Reading a minibinder's interface with a Prevent-host-death family protein

The surface this binder covers lies mostly toward the C-terminus of its target, a Prevent-host-death family protein, and takes in one face of a helix and the long loop that follows it. The binder is a 92-residue miniprotein. All structures and outcomes here are computed predictions, and none has been measured in an experiment.

The target sequence is: MSATNRVLSSTRRSSDLSKRPAEVFAEAEDHPVTVTRRDGEALVLMSQREADARAGLLRLAAQLIAVTLDDGGSLEERMSTVFPWMLALSPDGRKNCARAVVDAARASFSTDQPHLAIAELTSWRETATALAAGLGVDPVEWLDQDESVAAGPVERP

The starting binder is: MQYFFLDLDELEKNRSRFVRDFESMLSRLGEDDLIIIPGEDLVIHIGAKGNTYKVQLKLKNGKVAQFEAEKDFTAEELLEVIQRFAKELKSQ

Predicted complex (target, then binder):
Amino acid sequence: MSATNRVLSSTRRSSDLSKRPAEVFAEAEDHPVTVTRRDGEALVLMSQREADARAGLLRLAAQLIAVTLDDGGSLEERMSTVFPWMLALSPDGRKNCARAVVDAARASFSTDQPHLAIAELTSWRETATALAAGLGVDPVEWLDQDESVAAGPVERP
Amino acid sequence: MQYFFLDLDELEKNRSRFVRDFESMLSRLGEDDLIIIPGEDLVIHIGAKGNTYKVQLKLKNGKVAQFEAEKDFTAEELLEVIQRFAKELKSQ
């Protein structure tokens, strides 16, 4: 009786692995696939990238718990204790990073999409690393519009 | 302000992954953000302004090319234009 719109489109029988392995592998590269078995617990097939992102999200969750337990001031100050690379960011950068990472983590938890949080954390860490290495100290010297190759946007190829 | 980094050498090693990562960065690129793609003999900077991407290529010898592209460009389309200008810039 239940009209459930479930993740059945991502469910495969174990016989599908034997009969159509390339289709199953291609699907698993896009999203986790549940593989049902007649005589056992269902298993989940996923890419290594997906598995690593999920493990990373669990680690981030533990780190954010430590942030919550810390009473050392502002959010960005507490997060800098857990993520010391944040100290290479400007004061405004630290505030933006702290907010963005927490927001991305909350989005990841609520949607079961770990890549949101992992991408955000990676971007900020790389930004901090670049600043520490002296990159980005000089702003990009953008040319005036009349010095550009074309007066307006280029044509789509 | 965030910096998004792509290694231009990865374009030759794994184009599909490079394009997917580039597409993700373009979709996240805000007006204060910058995509930086360093290569062996040039650096590419991509920023956002209004409804366009602003792209600058700078060779080690100081030669510069800059163009704008509409934000509805796909990552592949933008990359194709970038590679064309890089070739032209190096041939000077």

At the outset, the binder's first strand lies against the target helix around S123, W124 and T127. Its middle strands meet target V140 and W142, its fifth strand pairs with the backbone of the target's tail, and its third helix meets target R156 and P157. Each variant is compared with the template, meaning the best design up to that point.

What is the predicted net effect on binding when the third strand of the starting binder receives H45Y? A net gain. Histidine and tyrosine both rest against target V140, but the larger ring plausibly covers this nonpolar side chain better. The gain comes despite the loss of a salt bridge between binder D21 and target R49. Y45 enters the template.

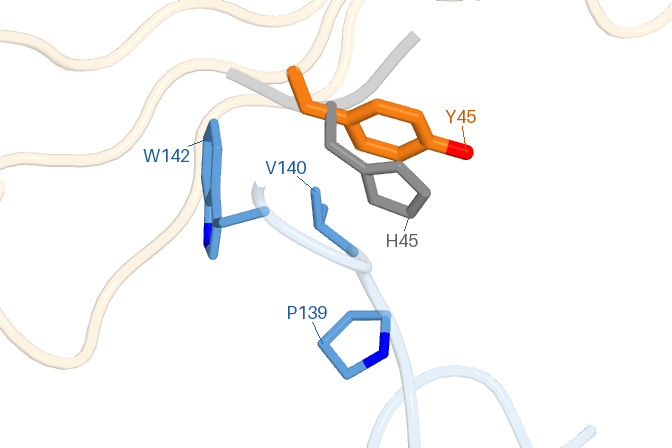
H45Y beside target P139, V140 and W142, with the old side chain gray, the new one orange and the target's residues blue. Each close-up shows one of several predicted models, with close polar atoms joined by dashes; the description keeps to bonds found in a majority of the models.

If Y3F, in the first strand, were the only difference from the template, would predicted binding remain the same? No, it would increase. Tyrosine lies against target T127, A130, L135 and P139, with a backbone hydrogen bond to T127. Phenylalanine keeps all of this and adds target L131, while binder Q2 settles against target S123. The patch is largely nonpolar, so it probably suits a ring with no hydroxyl to accommodate. F3 is carried forward.

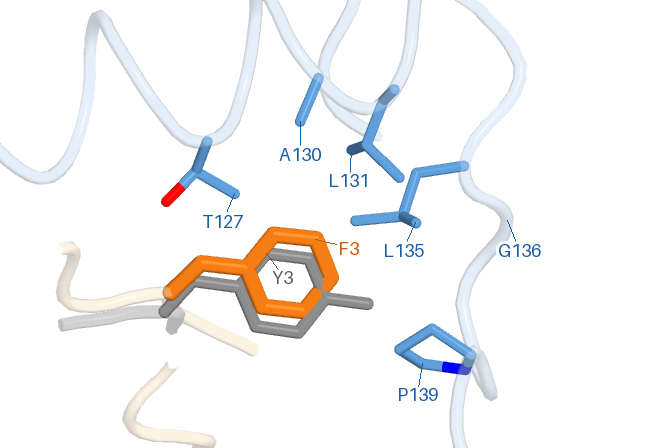
Y3F among target T127, A130, L131, L135, G136 and P139.

Does E77M, in the third helix, make this a weaker binder in the prediction? Yes, much weaker. The glutamate lies against target R156 and P157 and forms a salt bridge with R156, whereas methionine finds no lasting contact. The binder shifts, and the backbone hydrogen bond between its E68 and target V154 disappears. The charge pair seems to help anchor the target's tail, and the template keeps E77.

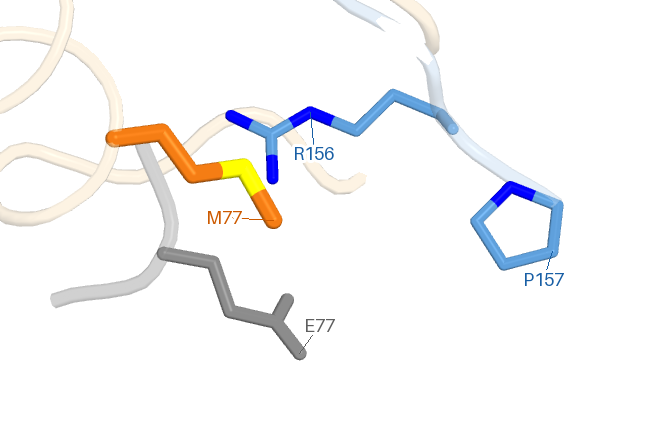
E77M near target R156 and P157.

What happens to modelled binding when the third strand receives Y45Q? It suffers a large net loss. Glutamine still touches target V140, and new backbone hydrogen bonds appear elsewhere, but binder M1 leaves target V137, F3 leaves target P139, and Q2 loses its hydrogen bond to target W124. Since tyrosine outperforms both histidine and glutamine, a broad aromatic face probably matters more than simply reaching V140. Y45 stays.

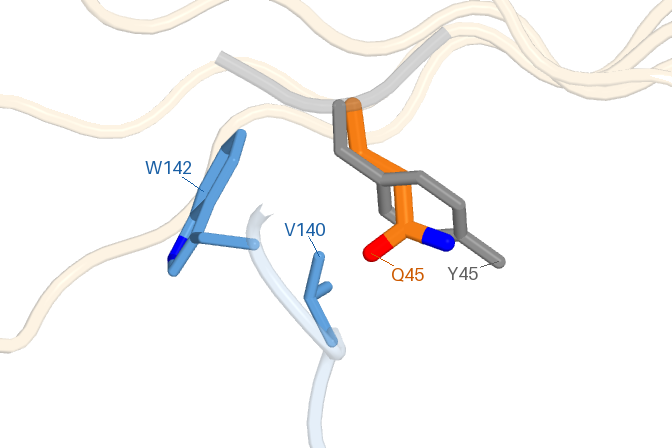
Y45Q near target V140 and W142.

With M1P at the binder's N-terminus as the only change, would computed binding stay the same? No, it would increase. Both residues sit against target V137, and the differences appear nearby. Binder Q2 trades its hydrogen bond to target W124 for one to E120, F3 gains a backbone hydrogen bond to target S123, and F5 loses touch with target A130. Proline's rigid ring may steady the start of the strand. P1 joins the template.

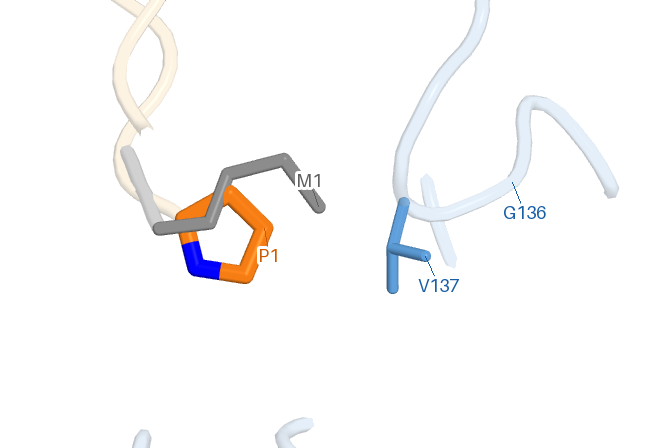
M1P beside target G136 and V137.

Is P1Q, at that same terminus, expected to weaken binding? Yes, it is. Glutamine keeps the contact with target V137 and even adds a hydrogen bond to its backbone, so contacts alone do not explain the loss. Proline now outperforms two flexible side chains, which fits the idea that rigidity helps here. The template retains P1.

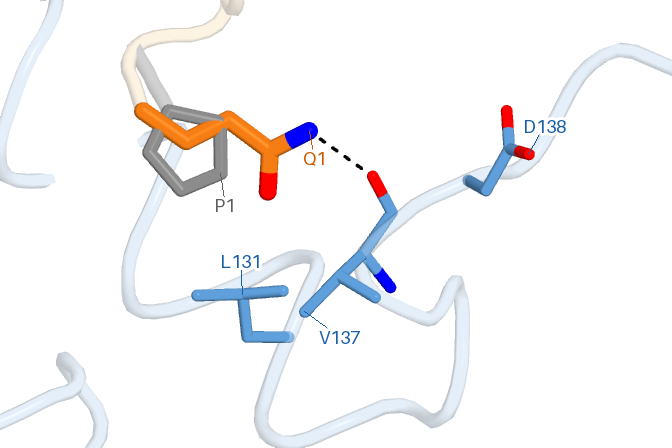
P1Q near target L131, V137 and D138.

What is the predicted net effect of combining F3D in the first strand with E80D in the third helix? A large loss, and the variant cannot be placed on the target with any confidence. In the template, F3 covers the nonpolar patch around target L131 and L135, and E80 rests on target P157. Putting a charge into that patch is likely to be costly, but the shorter side chain at position 80 may also contribute. Neither substitution is kept.

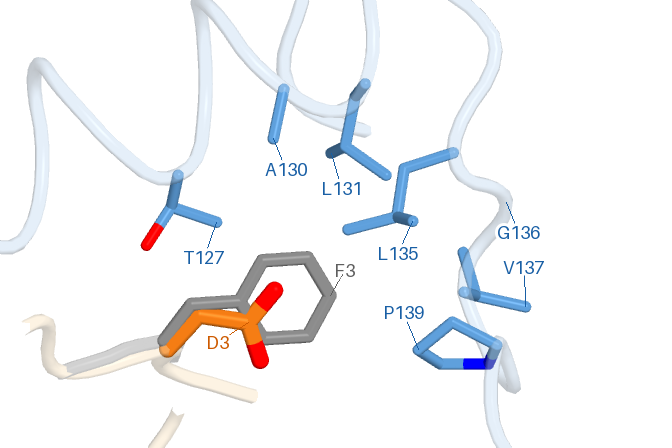
F3D, with the variant superimposed on the template's pose, near target T127, A130, L131, L135, G136, V137 and P139.

If Q2R in the first strand and A65I in the fifth were the only differences, would modelled binding hold steady? No, it would increase. Arginine keeps glutamine's hydrogen bond to target S123 and its contact with W124, and turns the hydrogen bond to E120 into a salt bridge. Binder position 65 only grazes target V149 as either residue. The fifth strand gains backbone hydrogen bonds to target A151 and G152, though a few contacts elsewhere lapse. The new charge pair is an appealing explanation, but neither substitution is tested alone. Both enter the template.

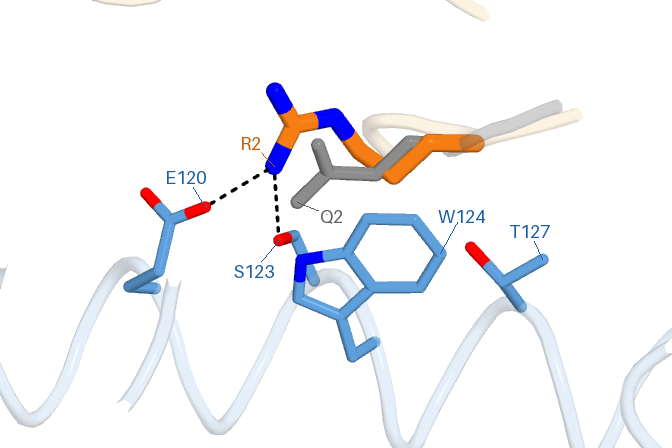
Q2R beside target E120, S123, W124 and T127.

Does K54R, in the fourth strand, weaken predicted binding? No, it is about unchanged. Lysine and arginine both lie against target W142, and either long, positive side chain presumably suits its aromatic face. Binder L34 picks up contact with W142 as E68 loses some with target G152. The template keeps K54.

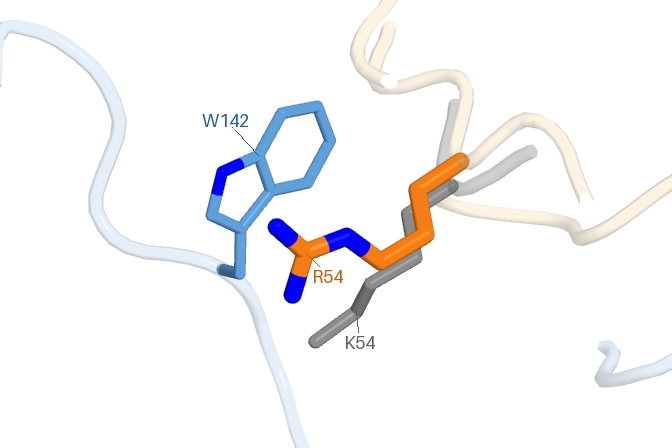
K54R against target W142.

What does F73W, in the loop before the third helix, do to computed binding? It has essentially no net effect. Phenylalanine contacts target V154 and R156, and tryptophan extends that reach to E155 and P157. However, binder Q66 and E68 lose backbone hydrogen bonds to target V149 and V154, respectively. The extra coverage may be offset by poorer strand pairing, and F73 stays.

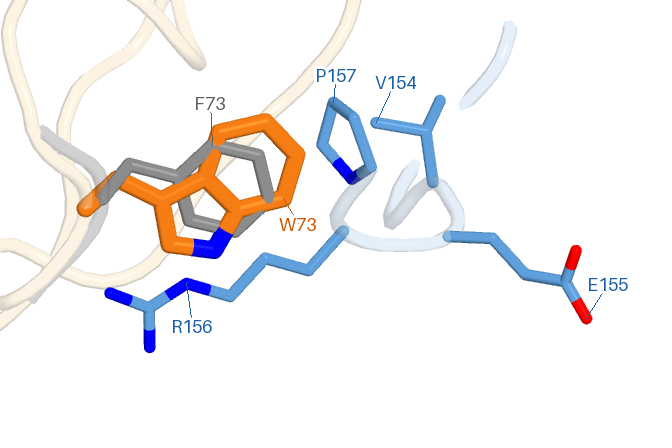
F73W along target V154, E155, R156 and P157.

If D72S and F73W together set that loop apart from the template, would predicted binding remain the same? Yes, roughly. Tryptophan makes the same exchange of contacts as before. Serine preserves aspartate's backbone hydrogen bond to target R156 and replaces the salt bridge with an ordinary hydrogen bond. Since F73W alone is also neutral, the charge at position 72 appears dispensable, at least alongside tryptophan. Neither substitution is adopted.

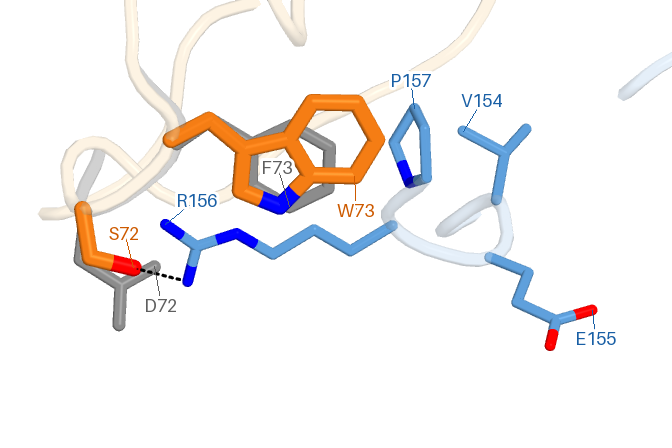
D72S and F73W beside target V154, E155, R156 and P157.

Does I46V, in the third strand, make a weaker binder in the model? No, binding is about the same. Isoleucine only brushes target W142, and the shorter valine has no consistent target contact, so there is probably little to lose. Small losses along the fifth strand make no evident difference. I46 remains.

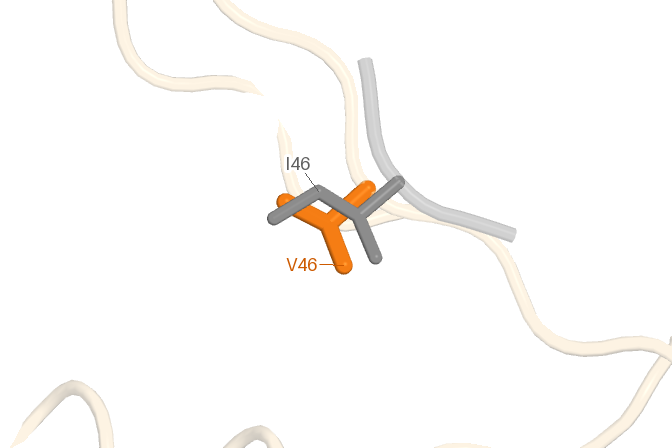
I46V, with no target residue close enough to be drawn.

What is the expected net effect on binding of Q66E, in the fifth strand? Practically none. Both residues rest on target W142 and L143, hydrogen-bond to the L143 backbone, and pair through their own backbone with target V149 and A151. Glutamate is nearly the same shape as glutamine, which likely explains why these contacts survive the added charge. The template keeps Q66.

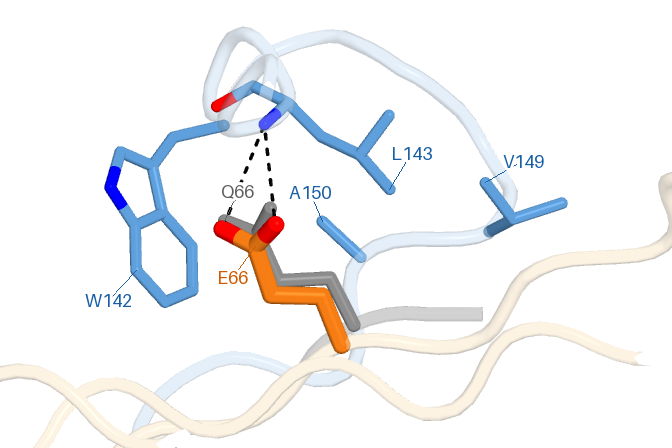
Q66E among target W142, L143, V149 and A150.

With L34N in the second strand and F73Y in the loop before the third helix, would predicted binding stay the same? No, it would fall sharply. Leucine lies on target P139 and V140, while asparagine only skims V140 and W142. Tyrosine keeps target V154 but leaves R156, touching A151 and hydrogen-bonding to the G152 backbone instead. The binder shifts, and its P1, F3 and F4 all lose contacts. Either the lost nonpolar cover or the redirected ring could be responsible, and both substitutions are discarded.

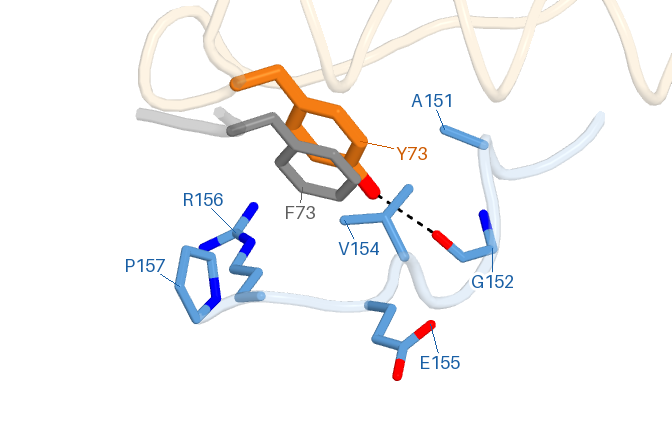
F73Y near target A151, G152, V154, E155, R156 and P157.

Does F3L, in the first strand, weaken modelled binding? Yes, greatly. Leucine retains the backbone hydrogen bond to target T127 but none of phenylalanine's packing against T127, A130, L131, L135 and P139. Binder R2 also loses its hydrogen bond to target S123. Being nonpolar is apparently not enough here, as the patch seems to need the reach and flat face of a ring. F3 stays.

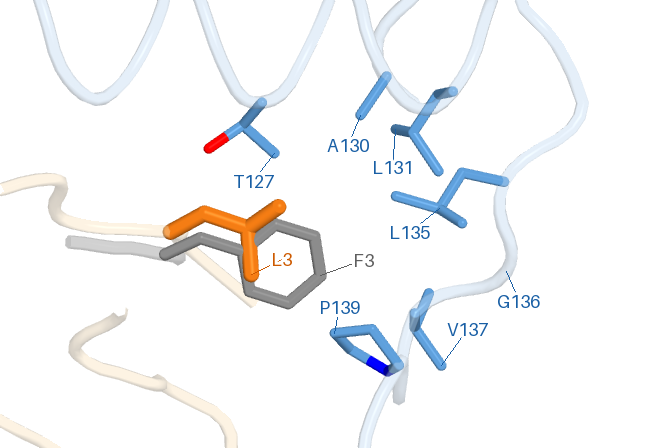
F3L near target T127, A130, L131, L135, G136, V137 and P139.

The best design overall carries M1P, Q2R, Y3F, H45Y and A65I. It is predicted to bind far better than the starting design, with a confidently modelled interface.

Its sequence is: PRFFFLDLDELEKNRSRFVRDFESMLSRLGEDDLIIIPGEDLVIYIGAKGNTYKVQLKLKNGKVIQFEAEKDFTAEELLEVIQRFAKELKSQ

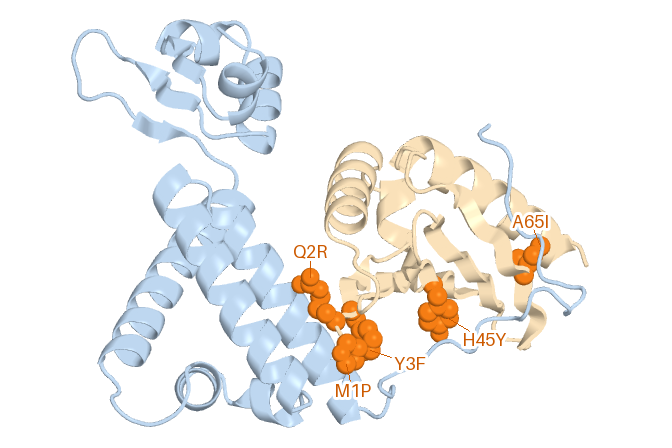
The whole final complex, with the target pale blue, the binder pale orange and the side chains that differ from the start as orange spheres.

For this target, the predictions favor phenylalanine at binder position 3, covering the patch around target A130, L131, L135 and P139, and tyrosine at 45, over target V140. They favor proline at 1, beside target V137, and glutamate at 77, paired with target R156. Arginine at 2 complements target E120, although its benefit appears only together with isoleucine at 65. The fifth strand pairs with the target's tail through its backbone, and the similar side chains tried at 46, 54 and 66 make little difference, as does tryptophan at 73, with or without serine at 72.

The predictions argue against a smaller side chain at 3, glutamine at 1 or 45, and giving up the charge at 77. The pairs F3D with E80D and L34N with F73Y are also best avoided. On this surface, they favor aromatic cover for the nonpolar patches and a well-placed negative charge to hold the tail.